Designing a helical minibinder for an archaeal MTH1187 protein

How can a small binder cover oily side chains while also satisfying the polar groups beside them? That is the problem posed by this site on an archaeal thiamine-binding protein of the MTH1187 family, where hydrophobic residues lie among threonines, exposed loop backbone and an arginine. All structures and outcomes here are computed, and none is measured by experiment.

The target sequence is MPLANVTVIPLGTGSTSLSKYIADCVKEIEKTGIKHTLTPFGSVLEGSLDEIFEVIKMIHEVPFKHGVMRVATLVNIDDRRDKKGSAEQKLKSVKDRLET

The 77-residue starting binder is SSEEEKLLKKFMKRGMKILEKLIEKYNKAAKKGKDDDDLVALIISFAQEFQSLLQGFAENGEDEKSIEDFLDSYSSQ

A model of the two together, with the target as the first chain:
Amino acid sequence: MPLANVTVIPLGTGSTSLSKYIADCVKEIEKTGIKHTLTPFGSVLEGSLDEIFEVIKMIHEVPFKHGVMRVATLVNIDDRRDKKGSAEQKLKSVKDRLET
Amino acid sequence: SSEEEKLLKKFMKRGMKILEKLIEKYNKAAKKGKDDDDLVALIISFAQEFQSLLQGFAENGEDEKSIEDFLDSYSSQ
């Protein structure tokens, strides 16, 4: 199941408060019904890639709708489709040794 | 895990404060007509690395010192 950690950073605002823009983004996420968890920097979304990218596009636009003219949006997607994890053999070995 | 949960909240609060300070610095420059793209790159780099460190801490419970050192490097600025 894909997980996306999404952070929307409005830039060039008259206010330095990020909490307002985060709250507005959360309202848009809630309208979609996608499974999500609020974090201090943004939201973790859980759903299909199509659902996730549609939500990302929606919340990326939120600051622009409020007159912001520059937005940096960060996205980390962890899409785990098996236990093998082809690129992370080193981390798996360390986890197995530290498993309690 | 309750101890790890408390540390995670502490780190998130510190990181948010630093991020807001960096954004405020950019906003002040932009208000004066200075488009500080180097500072935007720094903001993005900070947010990306901090998220990576937090995820590693949440998954493994390790590298608390690495997160503290990372945050400390920005707190002296």
């Amino acid at each position: 199941m894909p997980l996306a950690n999404v952070t929307v950073i409005p830039l060039g605002t008259g206010s330095t408060s990020l909490s307002k823009y985060i709250a507005d983004c959360v309202k848009e996420i809630e309208k979609t019904g996608i499974k999500h968890t609020l974090t201090p920097f943004g939201s973790v979304l859980e759903g299909s890639l199509d659902e996730i990218f549609e939500v990302i596009k929606m919340i990326h636009e939120v600051p622009f709708k409020h007159g912001v003219m520059r937005v940096a949006t960060l996205v980390n997607i962890d899409d785990r489709r098996d236990k093998k994890g082809s690129a992370e053999q080193k981390l798996k070995s360390v986890k197995d040794r530290l498993e309690t | 895990s309750s101890e790890e949960e408390k540390l995670l909240k502490k780190f998130m609060k510190r990181g948010m404060k630093i991020l807001e300070k960096l954004i405020e610095k950019y906003n002040k420059a932009a208000k004066k007509g200075k488009d500080d793209d180097d500072l935007v790159a720094l903001i993005i780099s900070f947010a990306q690395e901090f998220q990576s460190l937090l995820q590693g801490f949440a998954e493994n419970g390790e590298d608390e010192k690495s997160i503290e050192d990372f945050l400390d490097s920005y707190s002296s600025q």

The target presents Ile9 and Leu74 on strands, Leu18 on a helix, and Leu11, Pro40, Phe41 and Arg70 on loops. The binder meets them mainly with its first two helices. Each mutant is made from, and compared with, the best design so far, called the template.

What happens when the binder's asparagine 27 goes to serine and valine 40 to glutamine? The mutant comes out behind in the prediction. On the first helix, Ser27 keeps a hydrogen bond to the backbone of target Gly12 but loses those Asn27 makes to Thr13. On the second, Gln40 trades packing against target Leu11 and Arg70 for a hydrogen bond to Arg70. Either substitution could be responsible.

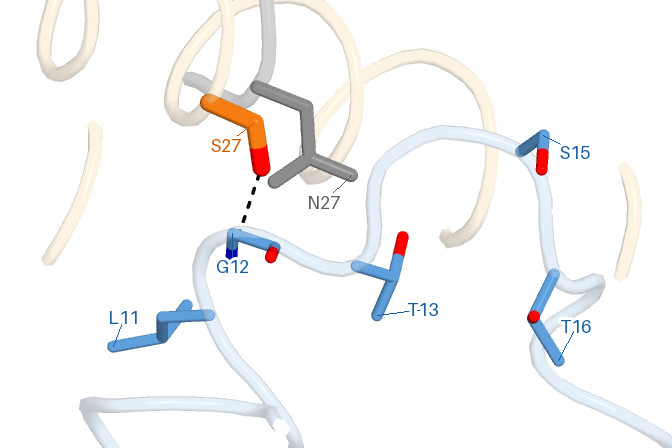
Asparagine 27 to serine, with the old side chain gray, the new one orange and target residues, including Gly12 and Thr13, blue. Here and below, any dashes link polar atoms that lie close in one sampled model; the text counts only contacts that most of the models share.

How does tyrosine 26 to glutamine fare, on the binder's first helix? It falls behind in the prediction. Tyr26 rests against target Leu11 and hydrogen-bonds to Arg70. Gln26 still touches Leu11 but bonds to the Gly12 backbone instead, apparently a poor exchange for a ring whose hydroxyl reaches the arginine.

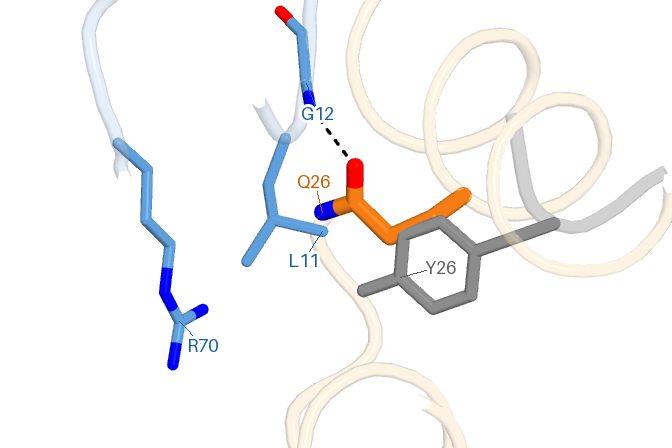
Tyrosine 26 to glutamine, beside target Leu11, Gly12 and Arg70.

What about tyrosine 26 to lysine, together with phenylalanine 50 to isoleucine? The prediction puts this pair behind. Lys26 gives up the tyrosine's contacts and brings a positive charge near target Arg70, while Ile50, on the second helix, still meets target Phe41. Repulsion is a plausible cause, though the smaller side chain at 50 may contribute.

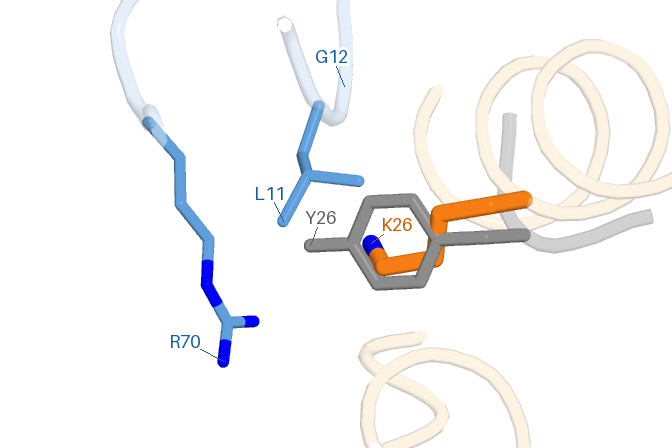
Tyrosine 26 to lysine, near target Leu11, Gly12 and Arg70.

Where does phenylalanine 50 to lysine land? It also comes out behind in the prediction. Lys50 still lies against target Phe41, and new contacts appear elsewhere, including binder Ala47 with target Leu74. A flexible, charged chain is probably a poorer partner for Phe41 than another aromatic ring.

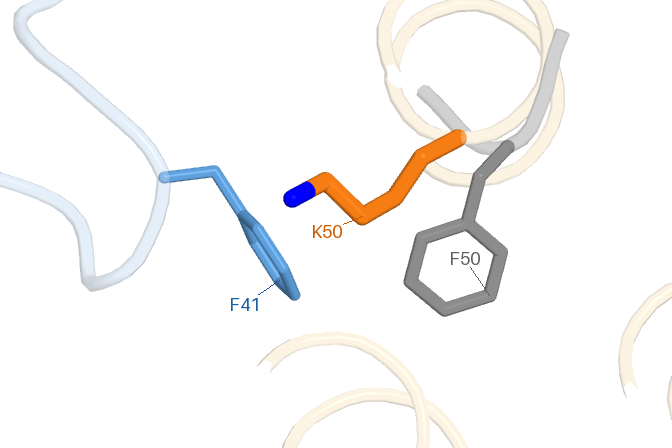
Phenylalanine 50 to lysine at target Phe41, with the old binder laid onto the new pose.

What does valine 40 to glutamine do alone? The mutant drops far behind in the prediction. Val40 sits against target Leu11 and Arg70, a spot that seems to suit a compact hydrophobic group, and with glutamine the binder cannot be placed reliably. The contacts do not explain why the same substitution does less harm alongside Ser27.

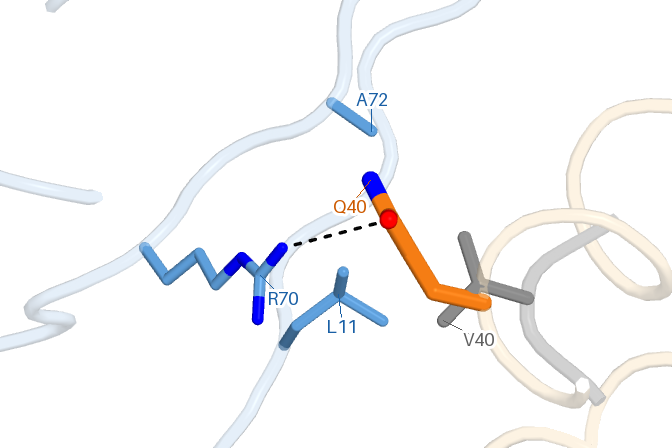
Valine 40 to glutamine, near target Leu11, Arg70 and Ala72.

How does the first helix take glutamate 20 to phenylalanine? The prediction is about level with the template, which stays. Both side chains lean on target Leu18. Elsewhere, binder Leu54 gains contact with target Phe41 while binder Leu19 loses Leu18, and the added ring brings no evident net benefit.

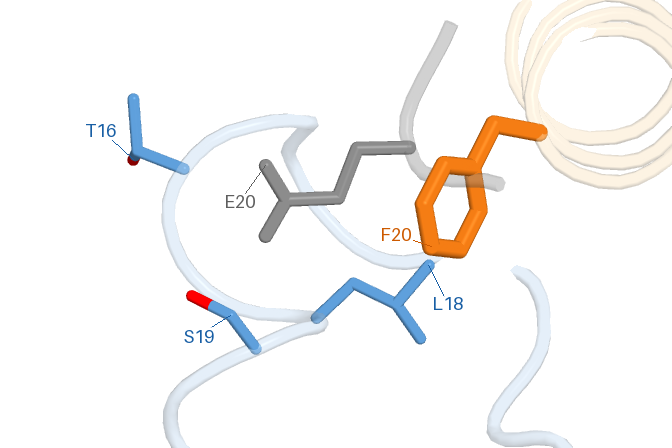
Glutamate 20 to phenylalanine, beside target Thr16, Leu18 and Ser19.

What follows from tyrosine 26 to methionine with glutamine 51 to asparagine? This mutant finishes far behind in the prediction, without a dependable binding geometry. Methionine lacks the hydroxyl that bonds to target Arg70, and asparagine may be too short for the bond that Gln51, on the second helix, makes to target Thr7. Their effects cannot be separated.

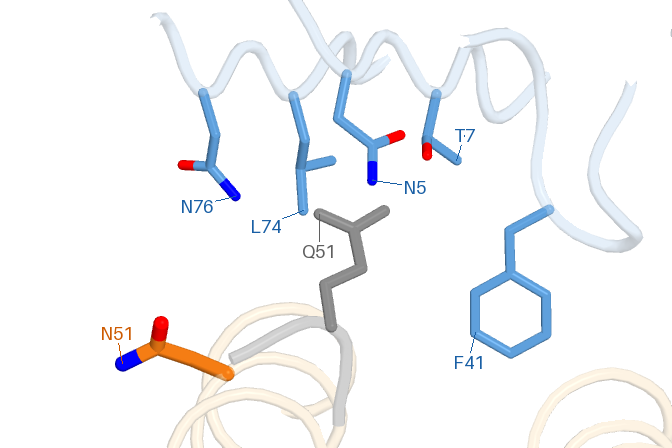
Glutamine 51 to asparagine near target Asn5, Thr7 and Phe41, with the mutant laid onto the template's pose.

And isoleucine 23 to phenylalanine, combined with asparagine 27 to glycine? The prediction leaves them far behind, and the binder's placement is uncertain. In the template's first helix, Ile23 fits among target Ile9, Leu11 and Leu18, where a ring may be too bulky. Glycine removes the side chain that bonds to target Gly12 and Thr13, and could also loosen the helix.

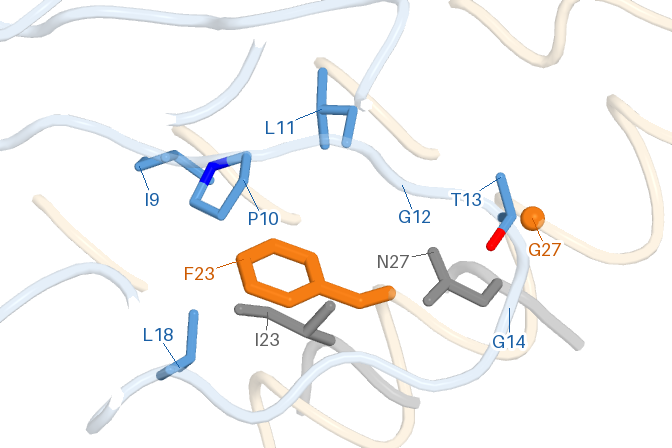
Isoleucine 23 to phenylalanine and asparagine 27 to glycine, beside target Ile9 through Gly14 and Leu18.

What is the effect of leucine 19 to valine, also on the first helix? Valine comes out behind in the prediction. Leu19 spans target Leu18 and Phe41, whereas Val19 reaches only Phe41. The shorter side chain presumably leaves part of this hydrophobic patch uncovered.

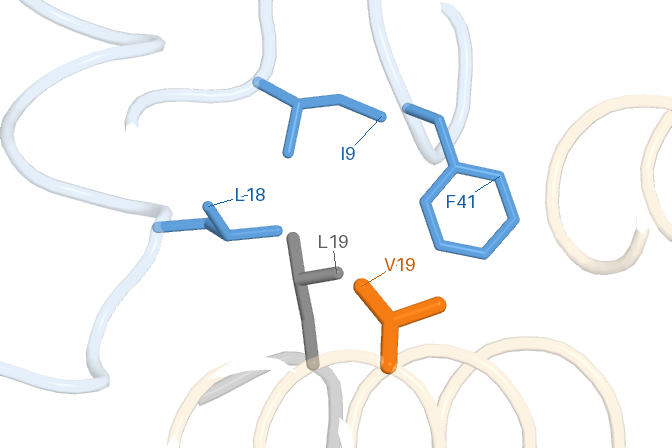
Leucine 19 to valine, among target Ile9, Leu18 and Phe41.

How does isoleucine 23 to tyrosine compare? It lands far behind in the prediction, and no trustworthy complex emerges. Both mutants with a ring at this position fare badly, suggesting that the space among target Ile9, Leu11 and Leu18 suits a smaller, aliphatic group.

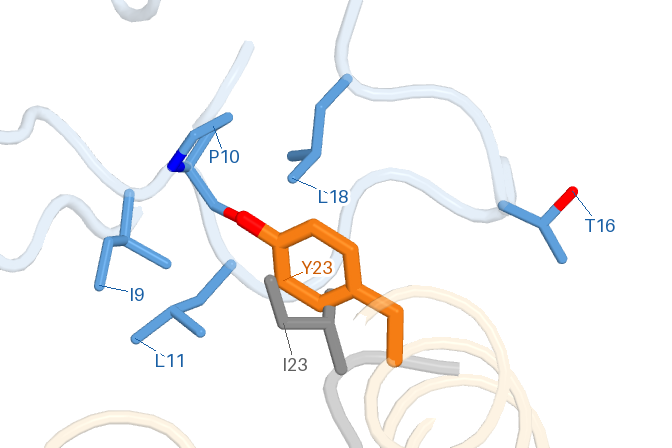
Isoleucine 23 to tyrosine, among target Ile9, Leu11 and Leu18.

What becomes of valine 40 to glutamate? The mutant trails far behind in the prediction, with no reliable placement on the target. Glutamate could in principle pair with target Arg70, but binder Asp35 and Asp37 already form salt bridges there. As with glutamine, the likely trouble is a longer, polar side chain where valine covers target Leu11.

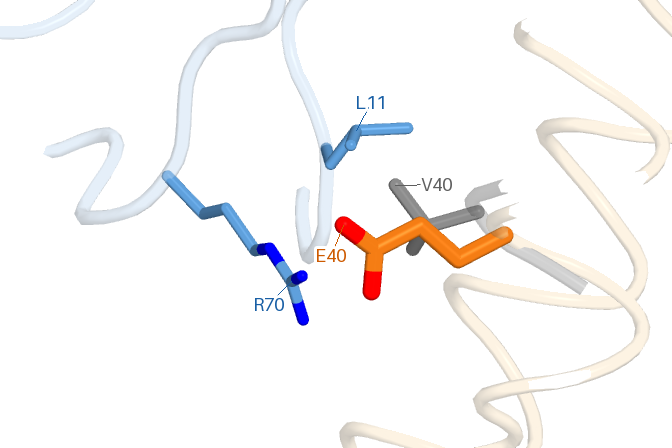
Valine 40 to glutamate near target Leu11 and Arg70, with the mutant laid onto the template's pose.

How do leucine 19 to isoleucine and tyrosine 26 to phenylalanine do together? They end up behind in the prediction. Ile19 retains target Leu18 and Phe41, and Phe26 lies against Leu11 and Arg70 but cannot make the tyrosine's hydrogen bond. The missing hydroxyl fits the other results at 26, although the altered branching at 19 may matter too.

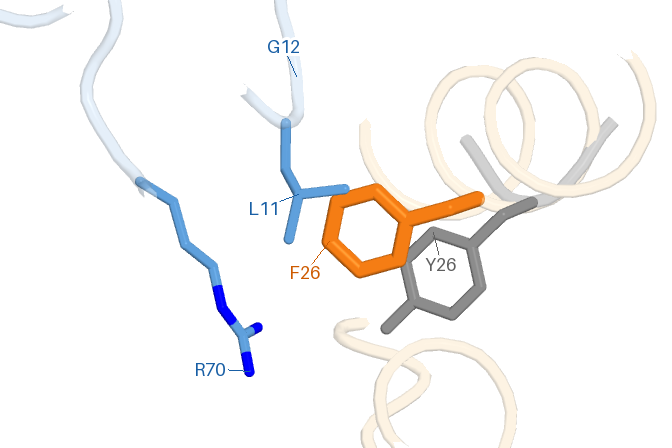
Tyrosine 26 to phenylalanine, beside target Leu11, Gly12 and Arg70.

What comes of alanine 47 to valine, on the second helix? It comes out ahead in the prediction and becomes the template. Ala47 only grazes target Ile9 and Leu74, while Val47 settles against Phe41 and Leu74, probably filling spare hydrophobic space. Binder Ile23 loses contact with target Leu11 even in this mutant, so that particular contact seems dispensable.

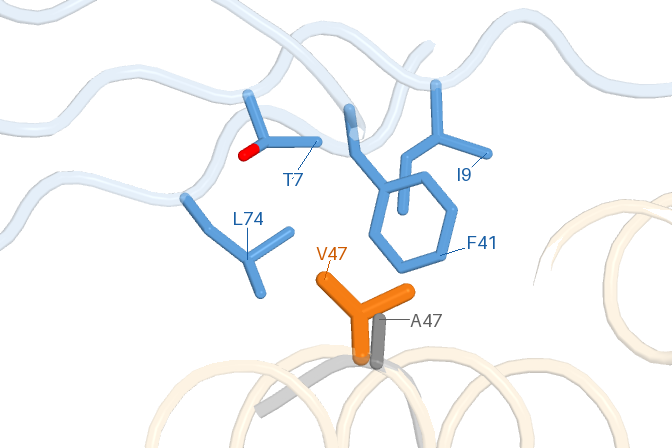
Alanine 47 to valine among target Thr7, Ile9, Phe41 and Leu74, with the old binder laid onto the new pose.

With Val47 in place, how does lysine 9 to glycine fare? The prediction is essentially unchanged, and the template keeps its lysine. Lys9, on the first helix, hydrogen-bonds to the backbone of target Thr100, while Gly9 makes no lasting contact. That bond appears to contribute little.

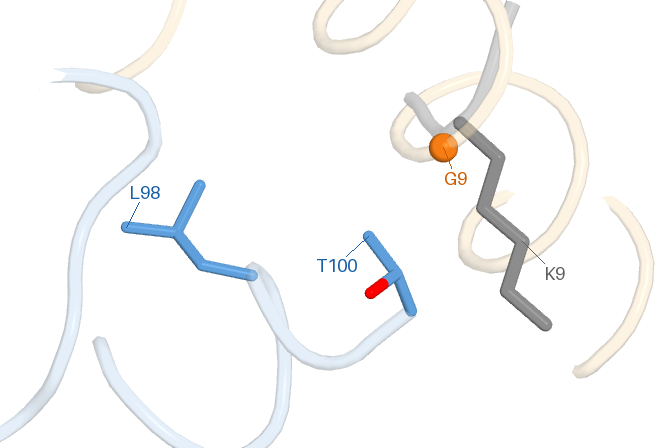
Lysine 9 to glycine, near target Leu98 and Thr100.

What about methionine 12 to leucine, a turn further along? The two designs are roughly tied in the prediction, so methionine stays. Met12 touches target Pro40 and Leu98, and Leu12 keeps only Pro40, at no apparent cost.

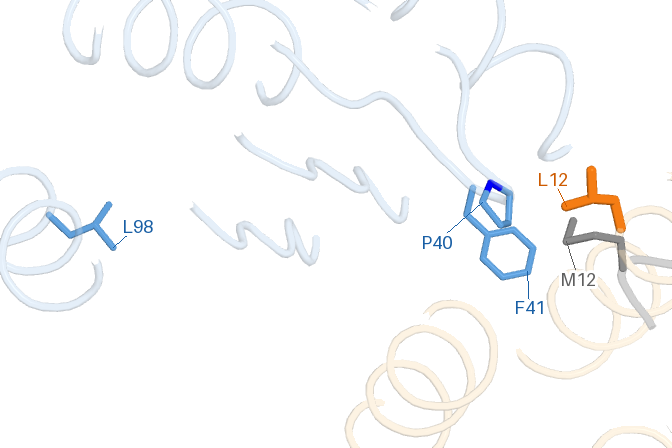
Methionine 12 to leucine, near target Pro40, Phe41 and Leu98.

Where does phenylalanine 70 to valine, on the binder's third helix, leave things? This mutant moves ahead in the prediction and is carried forward. Neither side chain touches the target consistently, so the contacts do not explain the gain. An effect on the binder's own packing is possible.

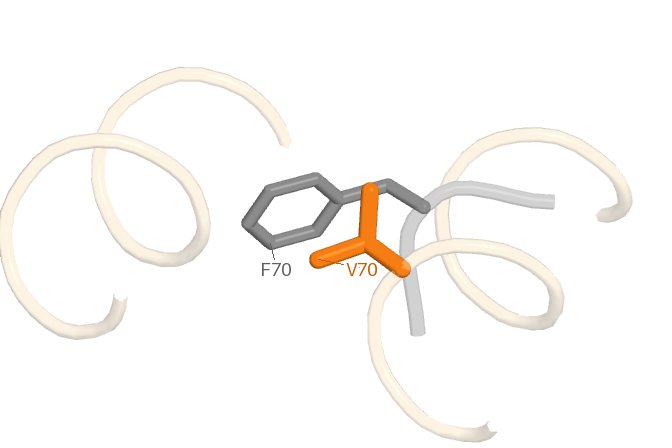
Phenylalanine 70 to valine, with no target residue close enough to be drawn.

What happens with methionine 12 to glutamate and isoleucine 44 to lysine? The pair comes out ahead in the prediction, and both substitutions join the template. Glu12 still touches target Pro40, and Lys44, on the second helix, keeps the isoleucine's contact with target Leu74. Binder Val47 loses a contact with target Ile9. Both new side chains may pack through their carbon stems and leave their charges in water, but no new salt bridge explains the gain, and neither can be credited alone.

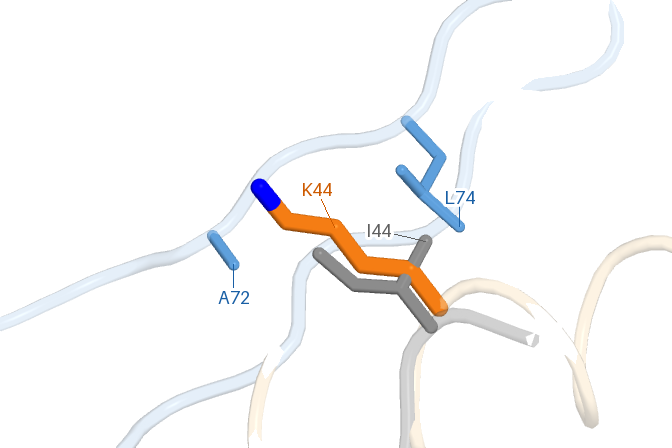
Isoleucine 44 to lysine, beside target Ala72 and Leu74.

This mutant is the best design overall, carrying the binder substitutions Glu12, Lys44, Val47 and Val70. It finishes far ahead of the starting binder in the prediction, with a confidently modelled interface.

Its sequence is SSEEEKLLKKFEKRGMKILEKLIEKYNKAAKKGKDDDDLVALIKSFVQEFQSLLQGFAENGEDEKSIEDVLDSYSSQ

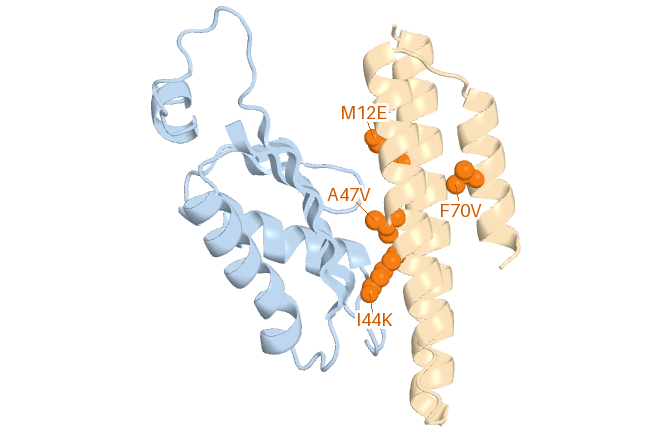
The whole final complex, with the target pale blue, the binder pale orange and side chains that differ from the start as orange spheres.

What, then, does this target want from a binder? The predictions favor a closely fitted hydrophobic center: binder Leu19 across target Leu18 and Phe41, Ile23 against Ile9 and Leu18, Val40 on Leu11, Val47 against Phe41 and Leu74, and Phe50 on Phe41. Beside it, they favor binder Tyr26, whose ring covers target Leu11 while its hydroxyl reaches Arg70. The best design also keeps binder Asp35 and Asp37 paired with target Arg70, Asn27 bonded to Gly12 and Thr13, and Gln51 bonded to Thr7, though none of these is tested alone.

The predictions leave more freedom at binder positions 9, 12 and 20, accept charges at 12 and 44 together, and prefer valine to phenylalanine at 70. They argue against aromatic rings at 23, long polar side chains at 40, shortening Leu19, lysine at 50, and replacing Tyr26 with side chains that lose its bond to the target's arginine.